A minibinder against a DUF4357 domain-containing protein from Neobacillus

The binder covers a largely polar surface of this DUF4357 domain-containing protein from Neobacillus, where serine-rich loops meet the ends of helices, with leucines, lysines and a histidine nearby. It is a helical minibinder of 91 residues. All structures and outcomes here are computed, and no experiment supports any statement about binding.

Target sequence: MDNIFYAVSLNGVSGSGYPKHNGFLVVKGSKFSQEITLSISNGIAELRKKLIESNILVKEENYLVLTQDYLFTSASTASSLLFGRSSNGLKEWKLSNGKTLKEVLGKN

Starting binder sequence: NEPPMTEEEKEAMRAKVRAAMAEIMEEIKKEHPELFENFMAGRIMDLLQDRLEDRFENLSDNEKSIKYDALDEFREAVVKAIEEMAAAANQ

Structure prediction before any mutation:
Amino acid sequence: MDNIFYAVSLNGVSGSGYPKHNGFLVVKGSKFSQEITLSISNGIAELRKKLIESNILVKEENYLVLTQDYLFTSASTASSLLFGRSSNGLKEWKLSNGKTLKEVLGKN
Amino acid sequence: NEPPMTEEEKEAMRAKVRAAMAEIMEEIKKEHPELFENFMAGRIMDLLQDRLEDRFENLSDNEKSIKYDALDEFREAVVKAIEEMAAAANQ
């Protein structure tokens, strides 16, 4: 059973998930940023649009809520969409004890 | 706040990023063959992005956008290639 990783921001963005063989799975109920930065990649912006249009991400008062578990292609894609900015998922996803995904994967 | 990049500047930056990504992929193949043997495309791409960040410090917002767009292009190609390899291995 995989340990659950968390990514949170001060403005209330929060997600949980775990690495999978073919990507990074983010758990239903995770709260994604409603805002995006100008430097976000075209690929992340396009994916965000598709998930909103398909109701996988649904707008609520302060954030977009993930309505089903969703497998992102990588941990960095997942965290970038969650935060609405380009990000390094190996550093952003952390166990409850504070260990990063990078530290966990590097031990093995 | 920054001046626009010319098309020549944009292409030079794309070329630098693509060259760096190719070098990093060879490093990852050599150091972590198990990721390729087990078709772990997402982990490969996360490691690529992590190392690419170390290669390009102090980028402008325009340069960051080019870097991330090039990375997205490369990710699509790598994921497709790994999925094809995984499908062939399961025949």

At the start, the binder's third helix carries Arg43, Asp46, Gln49, Asp50 and Glu53 to the target, and its fourth helix presents Tyr68 and Asp72. Binder residues Asn38 and Met40, at the end of the second helix and in the following loop, meet the target's His21. Each round makes one or two changes to the baseline, the best design so far, and is compared with it.

Round 1 tries Asp46Phe, which is predicted to destabilize the complex severely. In the third helix, Asp46 hydrogen bonds to the target's Ser76 side chain and to the backbone of Ala75 and Ser76, while resting against Ser74, Ala75 and Leu90. With phenylalanine, the binder cannot be placed with confidence. A small carboxylate suits exposed backbone amides near the start of a helix, and a bulky ring probably cannot stand in for it.

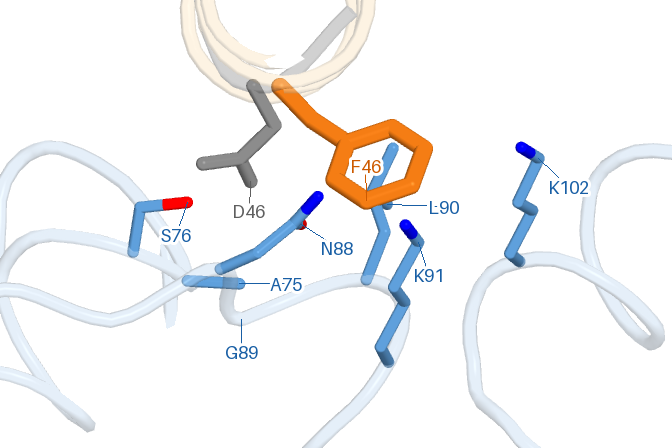
Asp46Phe overlaid on the earlier pose near target Ala75, Ser76 and Leu90, with the old side chain gray, the new one orange and target residues blue. The close-ups each come from a single predicted structure, whose polar contacts are dashed; a bond that most other predictions lack is treated as absent in the text.

In round 2, Asp69Asn raises the predicted affinity. Asp69, in the fourth helix, only grazes the target's Ser41 and Asn42, whereas asparagine packs against Asn42 and hydrogen bonds to its backbone. An amide is about the size of the acid but is neutral and can donate a hydrogen bond, which may let it settle closer. This design becomes the baseline.

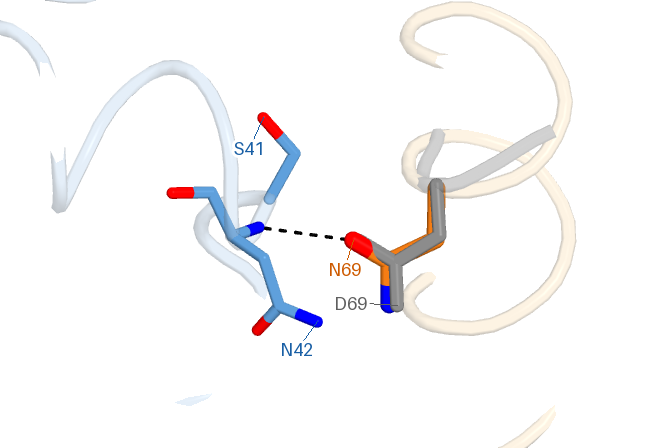
Asp69Asn beside target Ser41 and Asn42.

Round 3 makes Asp72Leu, and the binder is predicted to bind much worse. Asp72, a turn further along the fourth helix, hydrogen bonds to the target's Ser41 and the backbone of Gly43. Leucine merely leans on Ser41, suggesting that nonpolar contact is a poor substitute here. Elsewhere, the binder's Asn38 and Asp46 lose hydrogen bonds to target His21 and Ser74 respectively, though its Gln49 gains one to Ser76.

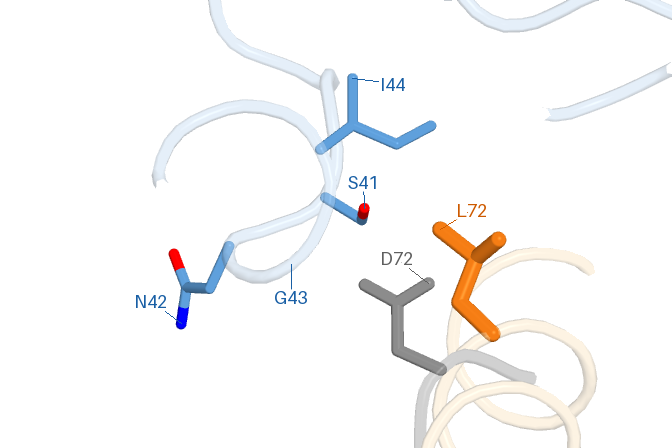
Asp72Leu with target Ser41, Asn42, Gly43 and Ile44.

Round 4 pairs Asn38Lys with Asp72Glu and gives lower predicted affinity. Binder position 38 keeps its backbone hydrogen bond to the target's His21. The longer Glu72 lies against the target's Gly43 but lacks the hydrogen bonds that aspartate makes. That loss is a plausible cause, although the effects of the two changes cannot be separated.

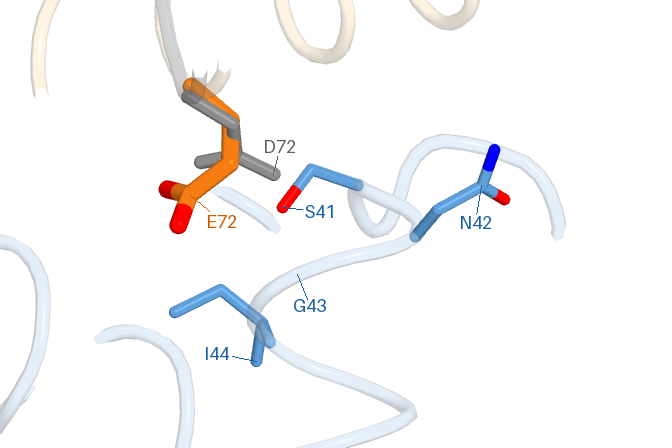
Asp72Glu, made alongside Asn38Lys, near target Ser41 and Gly43.

Round 5 combines Phe39Lys with Asp72Glu, and the pair is predicted to stabilize the complex. Binder position 39, in the loop, has only a glancing contact with the target's His21 before and after. This time Glu72 keeps the hydrogen bonds to target Ser41 and the Gly43 backbone and also packs against Ser41, while the binder's Asp61 comes to rest on target Ser39. Glutamate's fit thus seems to depend on the rest of the binder, and neither change can take sole credit. Both join Asn69 in the new baseline.

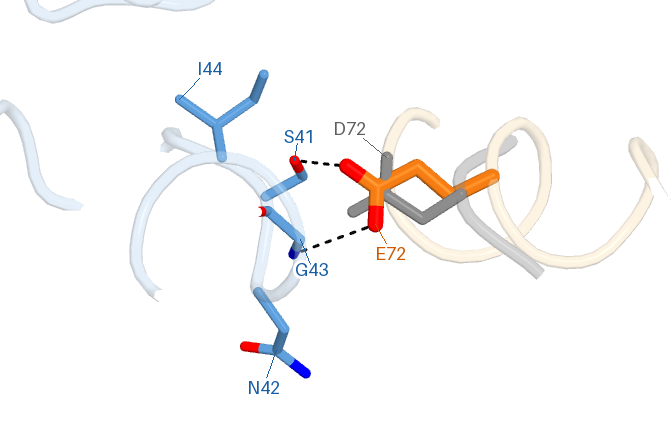
Asp72Glu, made alongside Phe39Lys, near target Ser41 and Gly43.

With Arg43Met and Arg75Gln, round 6 is predicted to bind worse. Methionine in the third helix lies against the target's Leu105, as arginine does. In the fourth helix, Gln75 gives up the faint contact of Arg75 with target Thr73, and Asp61 leaves target Ser39. Both changes remove a positive charge, but these modest contact differences do not show which is responsible.

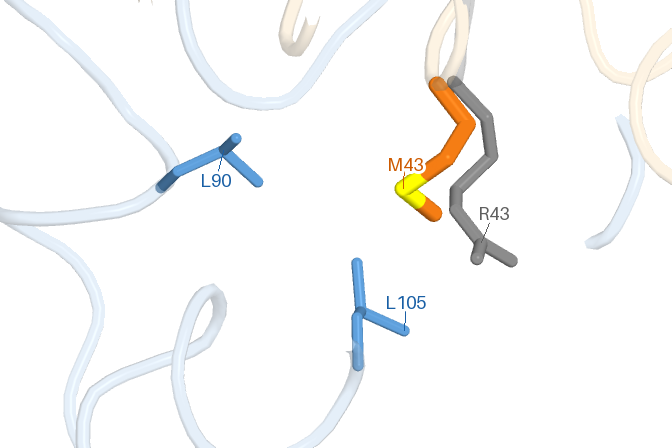
Arg43Met with target Leu90 and Leu105.

Met40Asn, in round 7, lowers the predicted affinity sharply. The loop residue Met40 packs against the target's His21, while asparagine just brushes Lys20, His21 and Asn22. The binder's Asp61 also loses target Ser39, and its Gln49 gains a hydrogen bond to Ser76. A long, flexible, nonpolar side chain probably covers the histidine ring better than a short polar one.

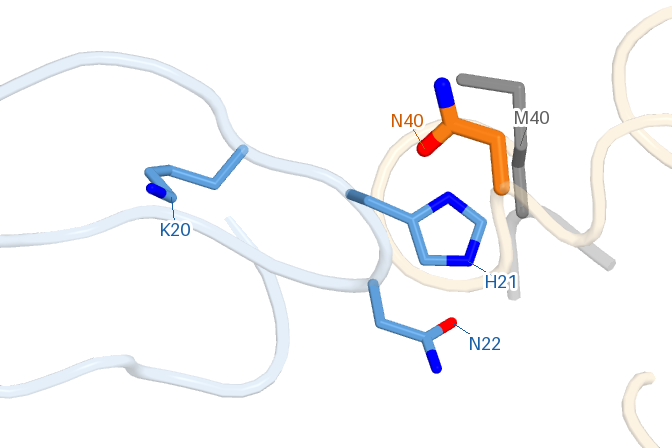
Met40Asn facing target Lys20, His21 and Asn22.

Round 8 reverses a charge with Glu72Lys, which is predicted to destabilize the complex strongly. The hydrogen bonds to target Ser41 and Gly43 disappear, leaving lysine in only fleeting contact with Ser41, Ile44 and Thr77. Gly43 lies near the start of a helix, where backbone amides favor an acceptor, and lysine's amino group can only donate. Binder Gln49 again bonds to target Ser76, without rescuing the design.

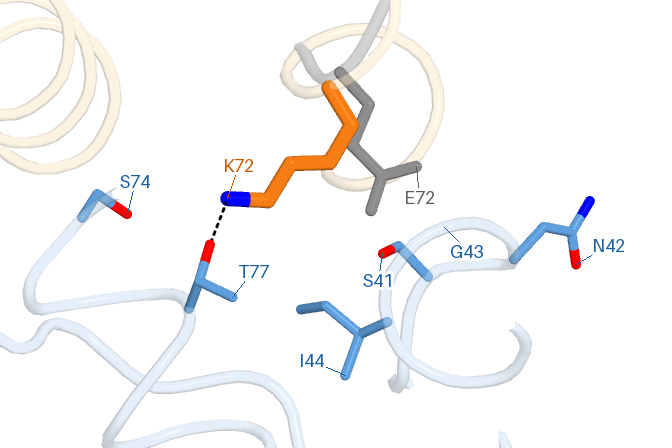
Glu72Lys among target Ser41, Gly43, Ile44 and Thr77.

Round 9 introduces His32Tyr and Asp61Glu, leaving the predicted affinity essentially unchanged. Neither residue at binder loop position 32 has a lasting contact with the target. In the fourth helix, Glu61 hydrogen bonds to the target's Ser39, where aspartate only packs, and the packing of Glu72 shifts from target Ser41 to Gly43. The added bond brings no evident net gain, perhaps because water competes for it, and the baseline stays.

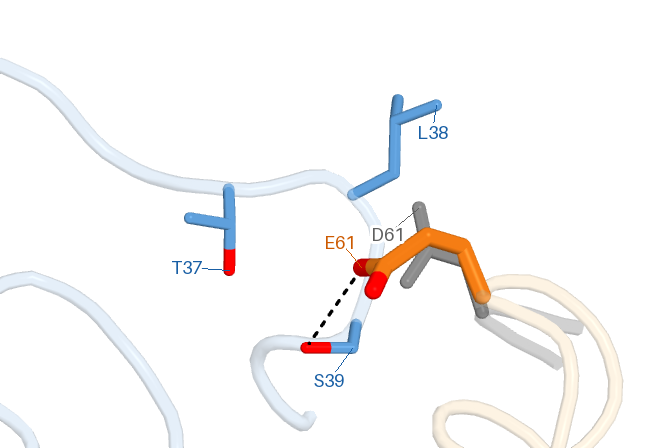
Asp61Glu near target Thr37, Leu38 and Ser39.

Round 10 tests Met40Asp, and the predicted affinity is lower. Aspartate loses the methionine's packing on target His21 and scarcely reaches Asn22. As with asparagine, a short polar side chain seems unable to cover the ring, though the contacts do not explain why the penalty is smaller this time.

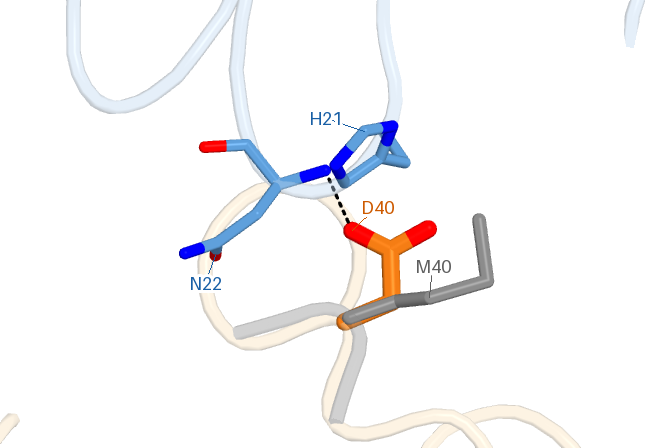
Met40Asp beside target His21 and Asn22.

In round 11, His32Tyr and Val79Glu together are predicted to destabilize the complex. Tyr32 now rests on the target's Lys107, while position 79 in the fourth helix has no persistent target contact as either residue. The binder's Asp61 and Lys64 both come away from target Ser39. Replacing valine with a charge might disturb the binder's own packing, but neither change is tested alone.

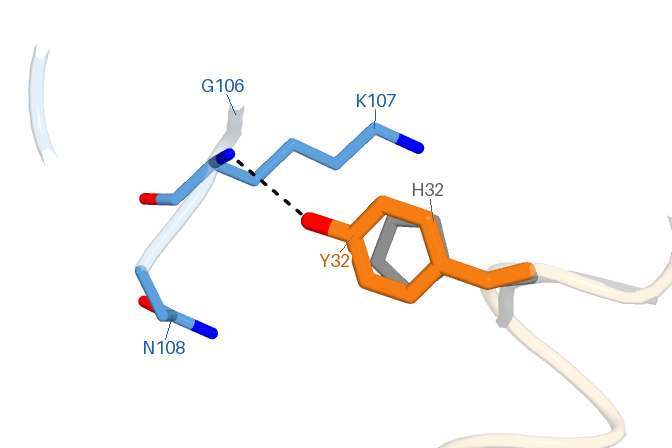
His32Tyr near target Gly106, Lys107 and Asn108.

Round 12 makes Arg43Leu, and the design is predicted to bind far worse. Leucine still packs against the target's Leu105. The differences lie elsewhere: binder Glu53 loses its salt bridge to target Lys91, Asp61 leaves target Ser39, and Arg75 gains a hydrogen bond to the backbone of target Thr73. Methionine also keeps the Leu105 contact in a losing design, so arginine's charge or reach may matter beyond that packing.

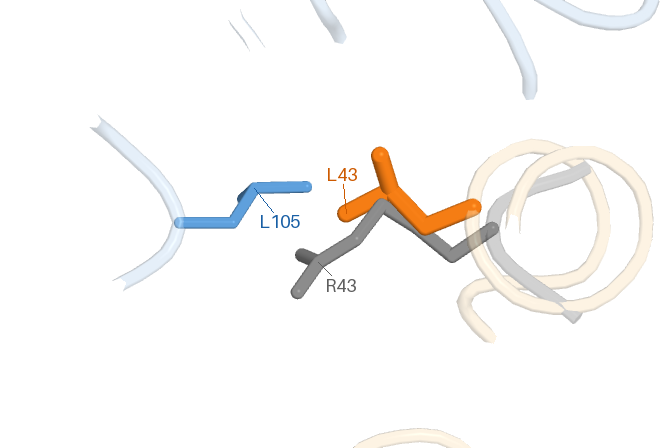
Arg43Leu against target Leu105.

Asp46Glu and Glu53Gln, combined in round 13, give a much lower predicted affinity. No reliable binding arrangement emerges, so the new contacts are unknown. In the baseline, Asp46 bonds to target Ala75 and Ser76, and Glu53 hydrogen bonds to target Asn88 and forms a salt bridge with Lys91. Lengthening the first could misplace its carboxylate, and neutralizing the second rules out a salt bridge. Either or both could be responsible.

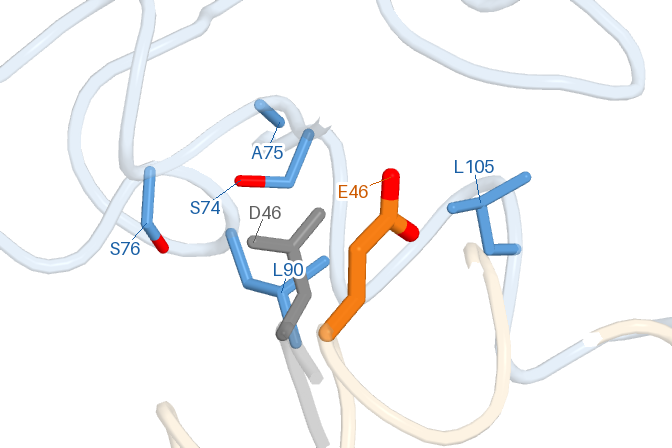
Asp46Glu overlaid on the earlier pose near target Ser74, Ala75, Ser76 and Leu90.

Round 14 changes neighbors in the fourth helix, Tyr68Leu and Asn69Ser, and is predicted to destabilize the complex greatly. Leu68 retains the tyrosine's contact with target Ser86 and adds Ser41. Ser69, however, hardly reaches Ser41 and loses the asparagine's packing and backbone hydrogen bond at target Asn42. Among other shifts, binder Asn38 loses its bond to target His21 and Asp50 its salt bridge to Lys91. Serine may be too short, but the leucine could share the blame.

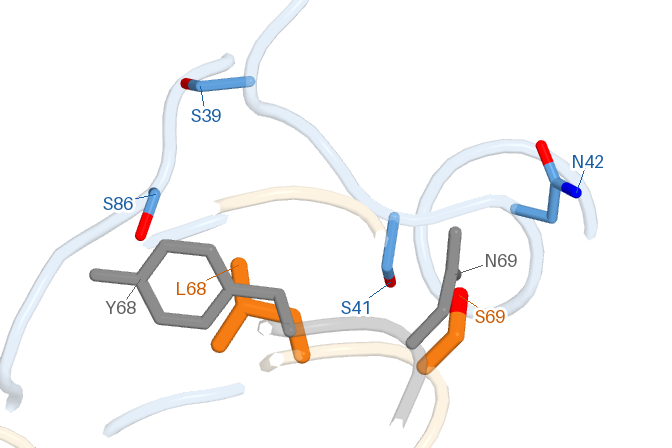
Tyr68Leu and Asn69Ser with target Ser39, Ser41, Asn42 and Ser86.

Round 15 tries Asp50Asn, and the predicted affinity falls steeply. In the third helix, Asp50 forms salt bridges with the target's Lys91 and Lys102, hydrogen bonds to Asn88 and packs against Leu90 and Lys102. The asparagine variant has no dependable placement on the target. Since the shape hardly changes, the negative charge is probably what matters. The same swap that helps beside a neutral asparagine in round 2 hurts between lysines.

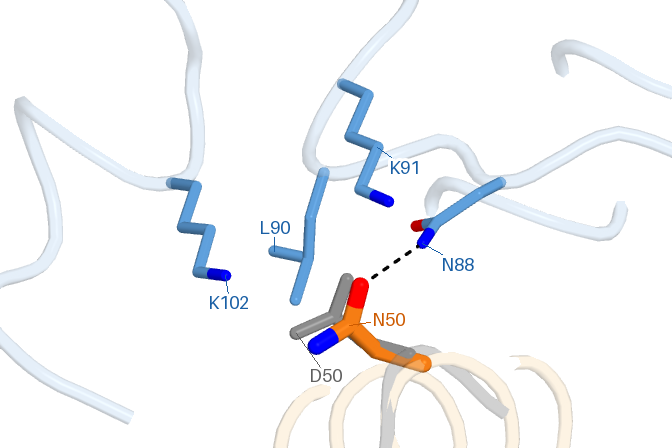
Asp50Asn with target Asn88, Leu90, Lys91 and Lys102.

With Tyr68Arg, round 16 is predicted to bind much worse. Arginine keeps the packing on target Ser86 and adds a hydrogen bond to it, and binder Gln49 gains one to target Ser76. Along the fourth helix, though, Asp61 and Lys64 lose target Ser39, and Asn69 no longer packs on Ser41. The tyrosine ring may help seat this helix in a way that extra hydrogen bonds do not replace.

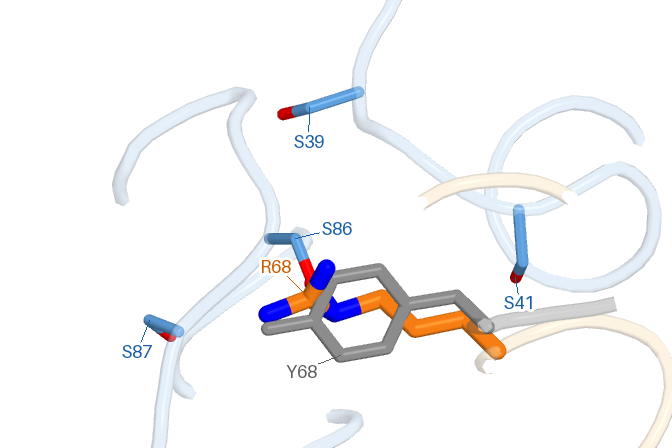
Tyr68Arg near target Ser39, Ser41, Ser86 and Ser87.

Round 17 brings in Gln49His and Glu72His, and predicted affinity drops. His49, in the third helix, preserves the hydrogen bond to the backbone of target Ser87 and adds packing on Ser76, Ser87 and Asn88. His72 touches target Gly43 but loses glutamate's hydrogen bonds, and Asp61 leaves target Ser39. Rounds 3 and 8 make the missing acid the likelier cause, although His49 is not tested alone.

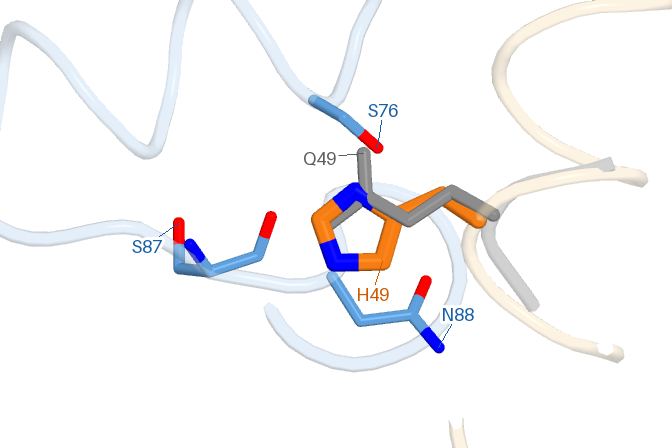
Gln49His against target Ser76, Ser87 and Asn88.

In round 18, Asp50Asn with Tyr68Val is predicted to destabilize the complex severely. The binder's position becomes too uncertain to assign contacts. The changes remove the charge that pairs with target Lys91 and Lys102 and the ring that lies on Ser86. Asp50Asn alone has a comparable effect, so little can be learned about valine.

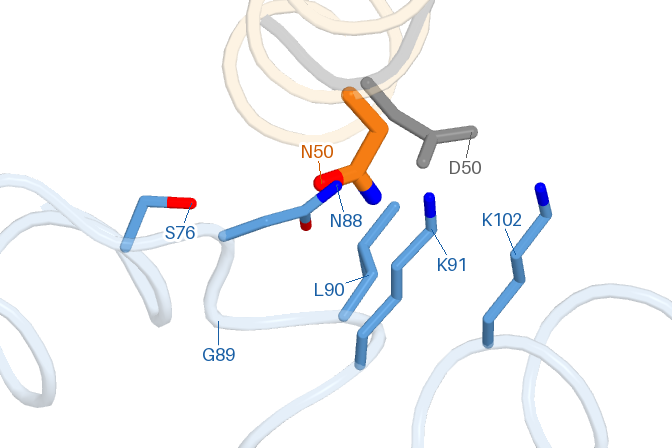
Asp50Asn overlaid on the earlier pose near target Asn88, Leu90, Lys91 and Lys102.

Round 19 makes Ser65Gly, with far lower predicted affinity. Ser65, in the fourth helix, only skims the target's Leu38, Ser39 and Ile40, and glycine makes no consistent contact. Binder Asp61 and Glu72 also lose their packing on target Ser39 and Ser41 respectively. Serine's own contacts seem too faint to explain so large a drop, but glycine tends to loosen helices and may unsettle this one.

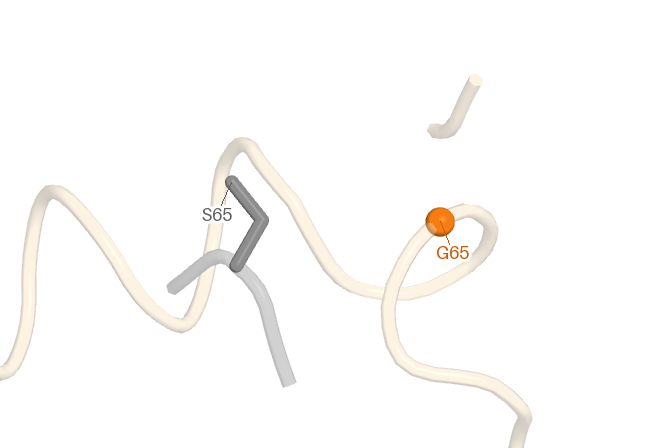
Ser65Gly, with the old binder overlaid on the new pose and no target residue near enough to draw.

The best design overall is the baseline from round 5, carrying Phe39Lys, Asp69Asn and Asp72Glu. It is predicted to bind far better than the starting design, and its interface is modelled with confidence.

Final binder sequence: NEPPMTEEEKEAMRAKVRAAMAEIMEEIKKEHPELFENKMAGRIMDLLQDRLEDRFENLSDNEKSIKYNALEEFREAVVKAIEEMAAAANQ

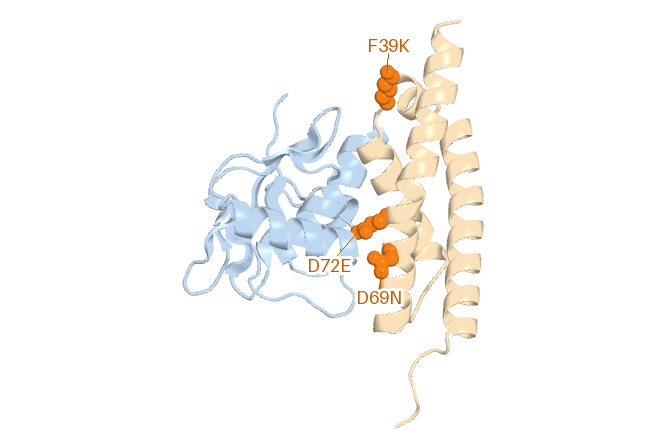
The final complex, with the target pale blue, the binder pale orange and the changed side chains as orange spheres.

For this target, the predictions favor a binder with precisely placed acids. On the third helix, that means a small aspartate at 46 for target Ala75 and Ser76, and a negative charge at 50 for Lys91 and Lys102. Gln49 and Glu53 extend this polar network, though neither is tested alone. On the fourth helix, the predictions favor asparagine at 69 for target Asn42 and an acid at 72 for Ser41 and Gly43, with glutamate succeeding in the company of binder Lys39. Around these, they favor keeping the binder's Met40 on target His21, Arg43 on Leu105 and Tyr68 on Ser86.

The predictions disfavor bulk at binder position 46, loss of charge at 50, nonpolar or basic residues at 72, short polar residues at 40, leucine at 43, arginine at 68 and glycine at 65. An added hydrogen bond is not enough in itself: the designs predicted to bind best add contacts while keeping the existing polar network and both helices in place.